Editing a nanobody against a DUF2634 domain-containing protein

The target is a DUF2634 domain-containing protein from Bacillales, possibly a single domain of it. The binder is a 122-residue nanobody.

Target sequence: MKTLKIENGDFVFDEKGELAMVEGDEEIAQGVEMSLSIRKDEFELDEYIGLDRTNVENKQAKEEEIIEDILEALQVMTDQNLIEGADNIEISKEGRMATVSMDIIKTDGTDIKMEGVDISGSQ

Starting nanobody: QVQLQESGGGLVQAGGSLRLSCAASGNILSDNGVGWYRQAPGKEREFVASITPDDNTYYADSVKGRFTISRDNAKNTVYLQMNSLKPEDTAVYYCAVLLPPPGFPRPSRRYWGQGTQVTVSS

Structure prediction before any mutation:
């Protein structure tokens, strides 16, 4: 399966001037990044899409609470049978920046390693 | 608490066969995805084989045609039949089941067994 490549919220064009595409592991990784980049409840028609950033933005929140929010954001992809789940979830916070590293579990049981995915609320 | 136990490992000559078993308390192996992974000394854990709830199977290229994963739902057990074993197959073999964490219906995480040693001699 292929889908359009997205960078900084925009479609990307290849060297021939055609819309760039991603497929396979790259398509899944893009989907995960997009799922975590959307603020939860931002879309009128589907309140399940996106990451609730309440705990990421709260200095007193426990890491496990942030992990739970990340897992919930990925539920849409699990419901669509795009992934089975995620584990080895590690949160890194530095100032106002927050990132996550994790293993995405594919439907065949193999992993995609994702490192340094931005989950900050910074705009 | 999820508890998985691997068995059937041991020492075998190259070209031989072993059958690994993964057993669990409860009925978790019959309705969930299950995988076998292995870890050789000094290496990262790697995928070997998996079986989905619908009994679709997947294999790493290095074992395809030699290993077979199967499930016996009546015994709540998953097996890994390993044929034509090579010294490169020497590792600790782990089974893992995909289960939702407590309080989360989805997505799943992997819950691991203790491992069983397989040693293939020349």
């Amino acid at each position: 399966m292929k889908t359009l490549k997205i960078e900084n919220g925009d479609f990307v064009f290849d060297e021939k001037g055609e819309l760039a595409m991603v497929e396979g592991d790259e398509e899944i990784a893009q989907g995960v990044e997009m799922s975590l980049s959307i603020r939860k409840d931002e879309f009128e028609l589907d309140e399940y899409i996106g990451l609730d950033r309440t705990n990421v933005e709260n200095k007193q929140a426990k890491e496990e609470e942030i992990i739970e929010d990340i897992l919930e954001a990925l539920q849409v992809m699990t419901d669509q049978n795009l992934i089975e789940g995620a584990d080895n979830i590690e949160i890194s916070k530095e100032g106002r920046m927050a990132t996550v590293s994790m293993d995405i579990i594919k439907t065949d049981g193999t992993d995609i390693k994702m490192e340094g995915v931005d989950i900050s609320g910074s705009q | 608490q999820v508890q998985l136990q691997e068995s059937g490992g041991g020492l075998v000559q190259a070209g031989g066969s072993l059958r690994l078993s993964c057993a669990a308390s409860g009925n978790i192996l019959s309705d969930n995805g299950v995988g076998w992974y292995r870890q050789a000394p000094g290496k990262e854990r790697e995928f070997v084989a998996s079986i989905t709830p619908d009994d679709n199977t997947y294999y790493a290229d290095s074992v395809k045609g030699r290993f077979t994963i199967s499930r016996d739902n009546a015994k709540n057990t998953v097996y890994l039949q390993m044929n034509s074993l090579k010294p490169e197959d020497t590792a600790v073999y782990y089974c893992a089941v995909l289960l939702p964490p407590p309080g989360f219906p989805r997505p799943s995480r992997r819950y691991w067994g203790q491992g069983t040693q397989v040693t293939v001699s020349s």

The site on the target is largely acidic. It combines a helical stretch from E68 to D79, a strand from E84 to D87, and the strands and loop around D108. Numbering runs sequentially along each chain and follows no antibody scheme. Nothing here has been tested at the bench; structures and binding outcomes alike are computed.

In the starting nanobody, CDR3 lies across the helix and strands, while framework and CDR2 residues meet target D108 to T110. Each variant is made from, and compared with, the current lead, which at first is this starting design.

Y58S on this binder is predicted to make binding far looser. In CDR2, Y58 rests against target D108, and with serine the nanobody can no longer be placed reliably on the target. The small side chain probably cannot replace the surface of the ring.

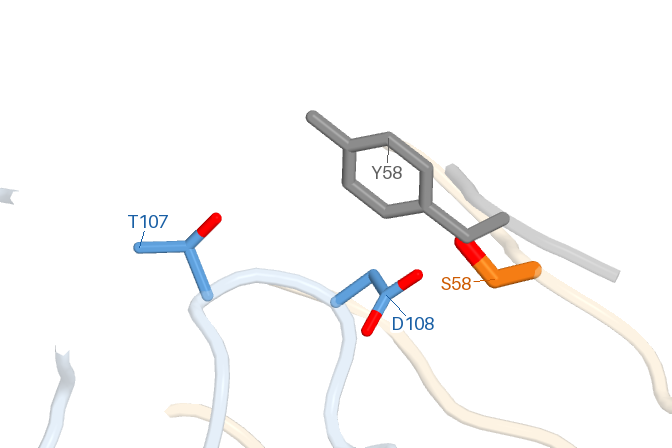
Y58S, with the old side chain in gray, the new one in orange, and target T107 and D108 in blue. The close-ups each come from a single predicted structure, whose polar contacts are dashed; the text follows the consensus of the predictions, so the two can differ.

With R110Y, the binder likely ranks far below the current lead. R110 in CDR3 lies against target D87 and I105 and forms salt bridges with D87 and D111. Tyrosine keeps bulk but gives up the charge, which may be why no dependable complex emerges.

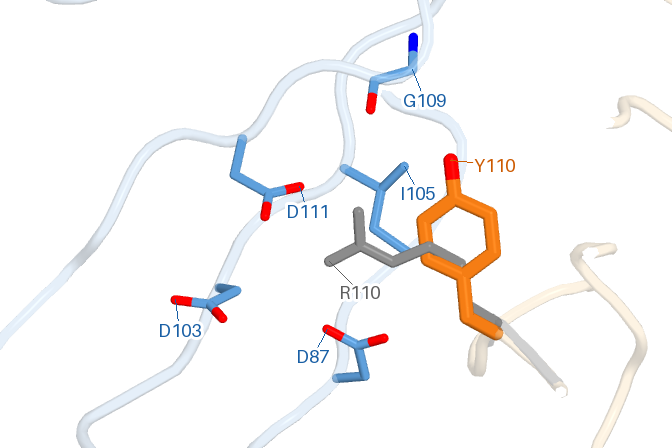
R110Y laid onto the earlier pose, near target D87, I105 and D111.

With R106N in place, modelled binding is far weaker than for the current lead. This CDR3 arginine contacts T78 on the target helix and pairs with the charge of D79. Asparagine is shorter and neutral, and the variant has no clear binding arrangement.

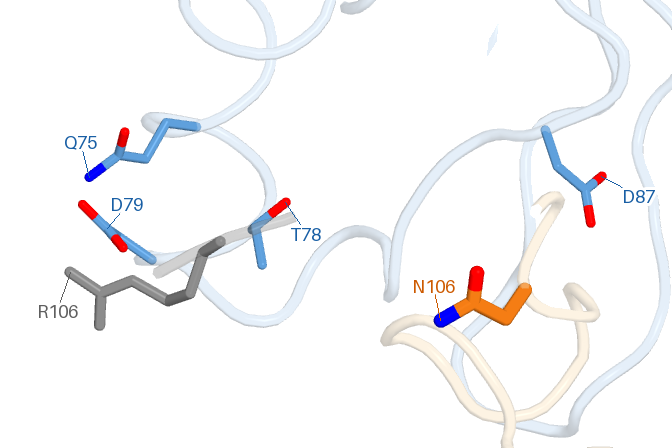
R106N overlaid on the earlier pose, beside target Q75, T78 and D79.

S50A likely makes a far poorer binder than the current lead. S50 in CDR2 hydrogen-bonds to the backbone of target D108. Alanine removes only the hydroxyl, yet the nanobody's placement becomes uncertain, suggesting that this bond helps locate the target loop.

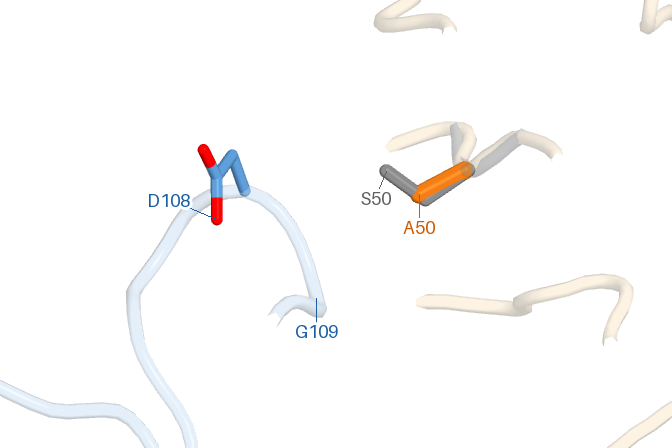
S50A on the earlier pose, with target D108 and G109.

If R110N is built in, the nanobody is expected to be a far looser partner. Asparagine cannot form the arginine's salt bridges to target D87 and D111, and has less length to lay against I105. No convincing complex is found.

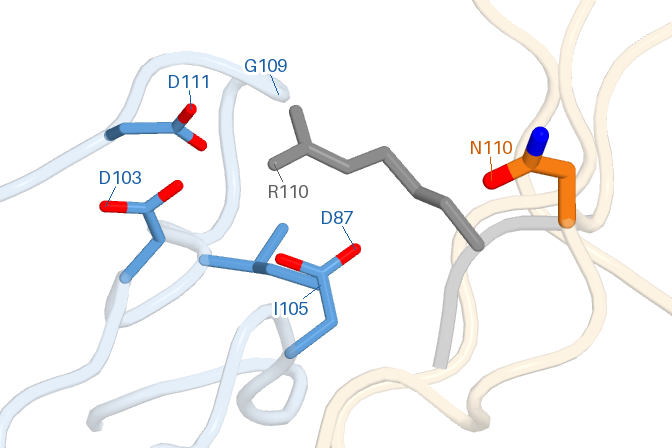
R110N superimposed on the earlier pose, with target D87, I105 and D111.

The R110Q variant is predicted to bind far more loosely, with no settled position on the target. Glutamine reaches further than asparagine and can donate hydrogen bonds, but it is also neutral. All three replacements point to a need for positive charge near target D87 and D111.

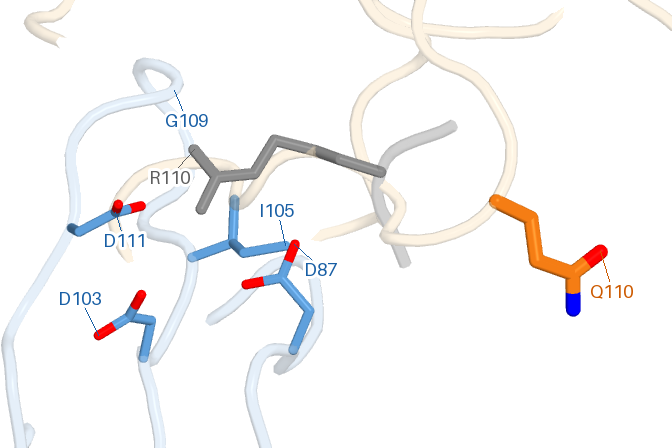
R110Q laid onto the earlier pose, among target D87, D103, I105 and D111.

With R109D, the design likely falls far below the current lead. R109 in CDR3 only grazes target A86, D87 and I105, yet the aspartate variant cannot be placed with confidence. Repulsion from D87 is a plausible contributor.

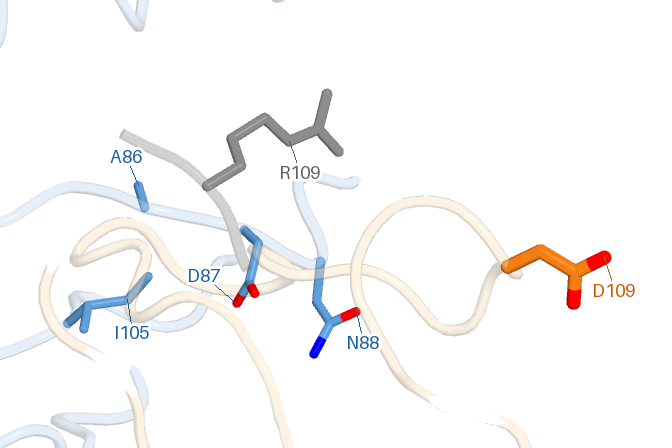
R109D overlaid on the earlier pose, near target A86, D87 and I105.

With Y58L in place, computed binding is far weaker than for the current lead. Leucine offers more hydrophobic bulk than serine, but it too leaves the complex ill defined. Target D108 seems better served by tyrosine, whether through its flat ring or its reach.

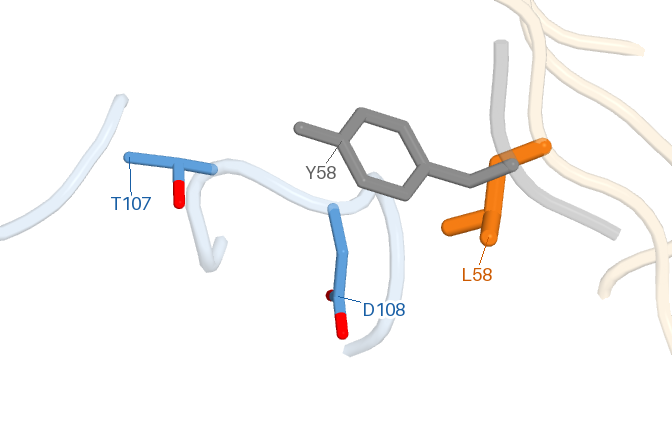
Y58L beside target T107 and D108.

R106F likely gives a much poorer binder. Phenylalanine cannot reproduce the arginine's salt bridge with target D79, and no trustworthy arrangement shows it taking over the contact with T78. Bulk alone appears insufficient here.

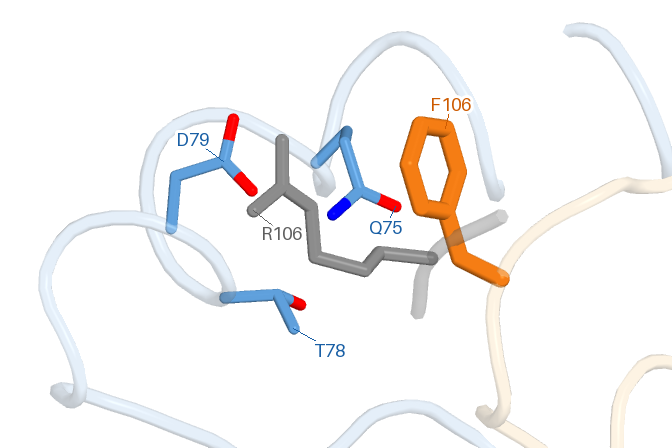
R106F with target Q75, T78 and D79.

If R109Y is introduced, the target is expected to find the nanobody a far looser partner. The arginine's light contacts with target A86, D87 and I105 give way to an uncertain complex. Tyrosine is neutral, so repulsion cannot be the whole explanation at this position.

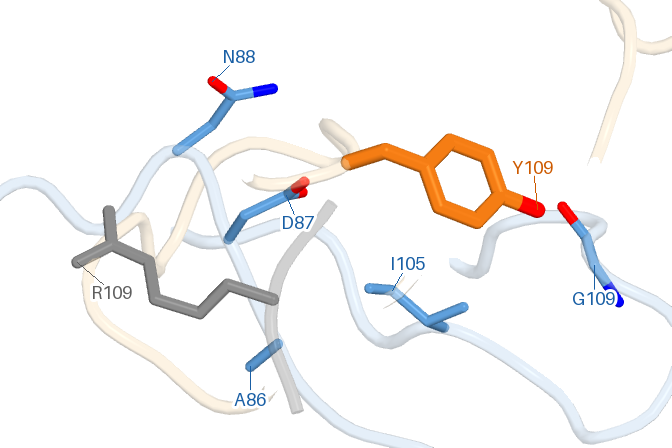
R109Y on the earlier pose, beside target A86, D87, N88 and I105.

R109W on this binder is predicted to loosen binding greatly, again without a reliable placement. All three replacements remove a positive charge near target D87, which may matter even without a salt bridge. The arginine's sparse contacts do not themselves explain such large losses.

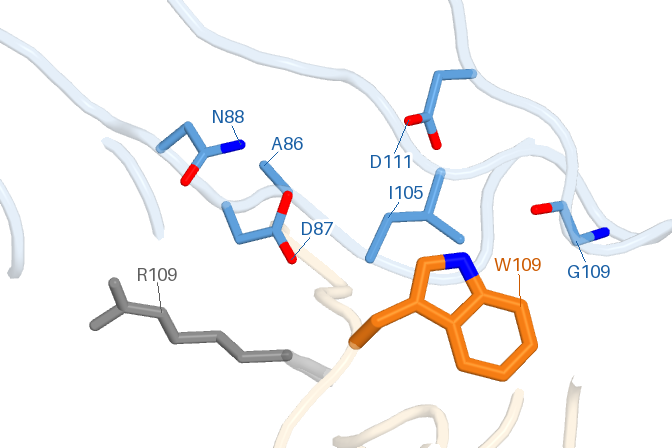
R109W superimposed on the earlier pose, near target D87, I105 and D111.

With R106Q, the binder likely ranks alongside the current lead, and the edit is not carried forward. Glutamine gives up the contact with target T78 and the salt bridge to D79, and only brushes L71 and Q75. That salt bridge therefore looks dispensable. A flexible polar side chain of sufficient length may be what asparagine and phenylalanine fail to supply.

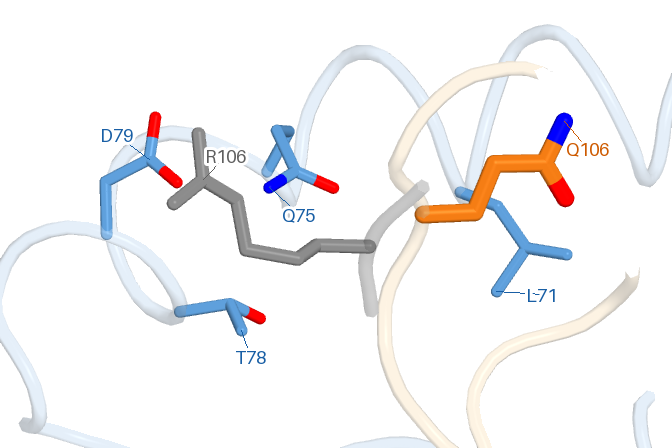
R106Q among target L71, Q75, T78 and D79.

With T52L in place, predicted binding is far weaker. T52 in CDR2 makes only glancing contact with target T107, and the leucine variant has no well-defined fit. Leucine might crowd the loop or disturb CDR2, but the contacts do not settle the cause.

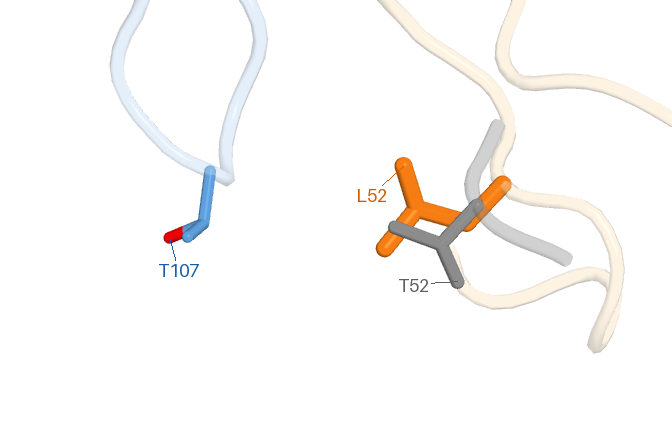
T52L next to target T107.

P105E likely makes a better binder, and this variant becomes the current lead. The CDR3 proline skims target Q75, while the glutamate has no lasting contact with the target. Next door, binder R106 gains a hydrogen bond to the backbone of target T78 and loses its salt bridge with D79. The benefit seems indirect, perhaps because removing proline lets the loop settle differently.

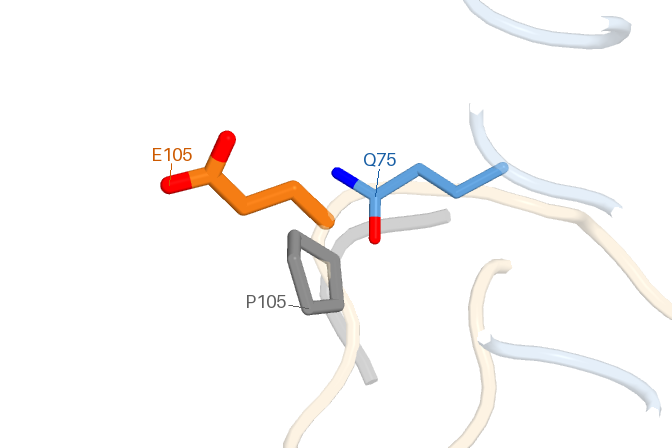
P105E next to target Q75.

If R109Y is added to the P105E lead, the nanobody is expected to be a looser partner, so the edit is dropped. Where arginine lightly touches target A86, D87, N88 and I105, tyrosine presses against L71 and D87, and binder F104 gains contact with target E72. However, binder L98 loses target I105, and binder P107 loses target L71 and T78. The ring appears to win its contacts at the expense of others in CDR3.

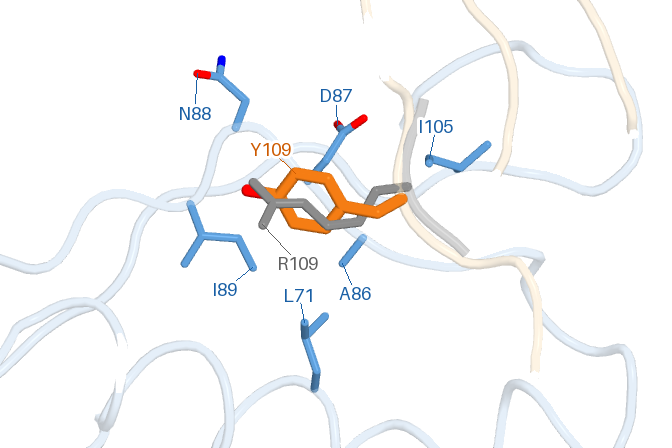
R109Y with target L71, A86, D87, N88 and I105.

The P107I variant is predicted to bind more tightly, making P105E+P107I the current lead. In CDR3, isoleucine keeps the proline's contacts with target L71, T78 and G85 and adds L74 and Q75. Its branched hydrocarbon probably fills the leucine-lined patch between helix and strand more fully. Elsewhere, binder framework residue R45 gains salt bridges with target D103 and D111, and binder F104 reaches target E72, although binder R106 no longer packs against T78.

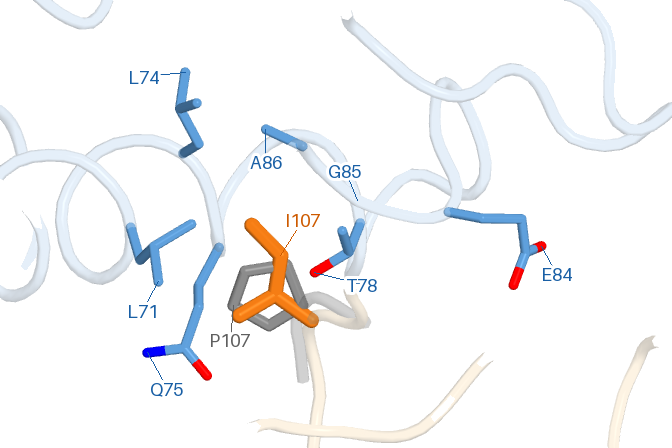
P107I among target L71, L74, Q75, T78 and G85.

With F104G, the binder likely ranks far below the current lead. This CDR3 ring covers E68, L71, E72 and Q75 on the target helix, and glycine holds none of them. Backbone hydrogen bonds from binder R106 to target T78 and from binder S108 to target E84 also disappear. Losing the ring, along with glycine's added flexibility, may unsettle the wider loop.

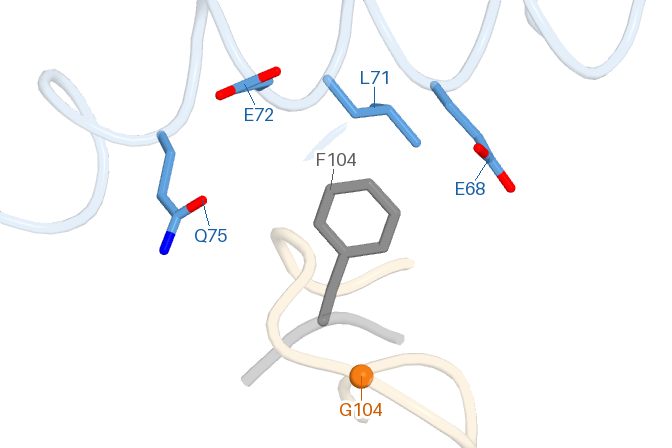
F104G with target E68, L71, E72 and Q75.

With I107S in place, modelled binding is far weaker than for the current lead. Serine makes only faint contact with target L71, Q75, T78, E84 and G85, and no longer reaches L74. Binder R45 loses its salt bridges, and binder R106 its backbone hydrogen bond to target T78. As with P107I, the result suggests that hydrophobic filling here supports contacts some distance away.

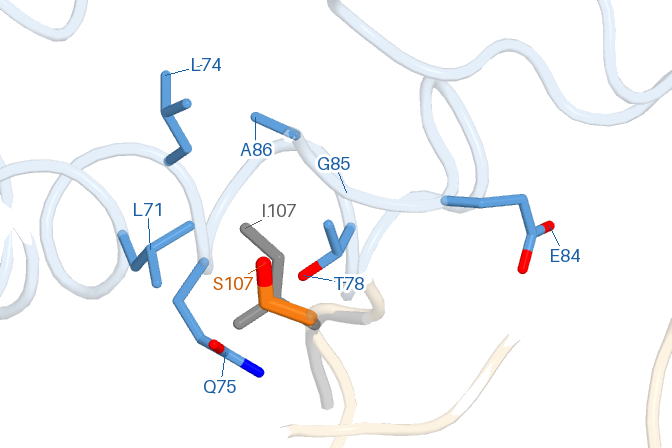
I107S among target L71, L74, Q75, T78 and G85.

The best design overall is P105E+P107I. It is predicted to bind far better than the starting nanobody, with moderate confidence in the modelled interface.

Final nanobody: QVQLQESGGGLVQAGGSLRLSCAASGNILSDNGVGWYRQAPGKEREFVASITPDDNTYYADSVKGRFTISRDNAKNTVYLQMNSLKPEDTAVYYCAVLLPPPGFERISRRYWGQGTQVTVSS

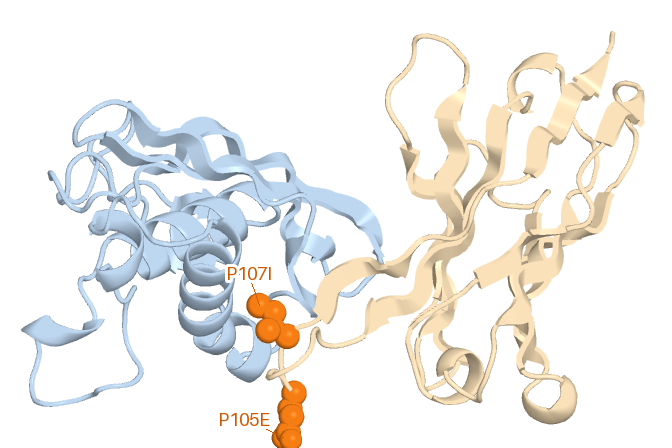
The final complex, with the target in pale blue, the binder in pale orange and the side chains of P105E+P107I as orange spheres.

The predictions favor a binder that lays hydrophobic side chains along the target helix and brings positive charge to the acidic strands. On the helix, that means a large ring at binder position 104 and a branched hydrophobic residue at 107, against target L71 and L74. On the strands, binder S108 pairs its backbone with target E84 and A86, and binder L98 rests on E84 and I105. Binder R110 forms salt bridges with target D87, D103 and D111 in the final model. Binder R45 shares the last two, though it sits near the like charge of target K113. Around the target loop, the binder's S50 hydroxyl and Y58 ring hold D108, with the unedited framework residues Y37 and F47 alongside.

The predictions also favor keeping binder R109 and T52 despite their light contacts, and glutamate over proline at 105. Position 106 accepts glutamine in the starting design, although the final model keeps arginine and again shows its salt bridge to target D79. They disfavor shrinking 58, 104 or 107, removing the hydroxyl at 50, placing leucine at 52 or asparagine or phenylalanine at 106, and giving up arginine at 109 or 110.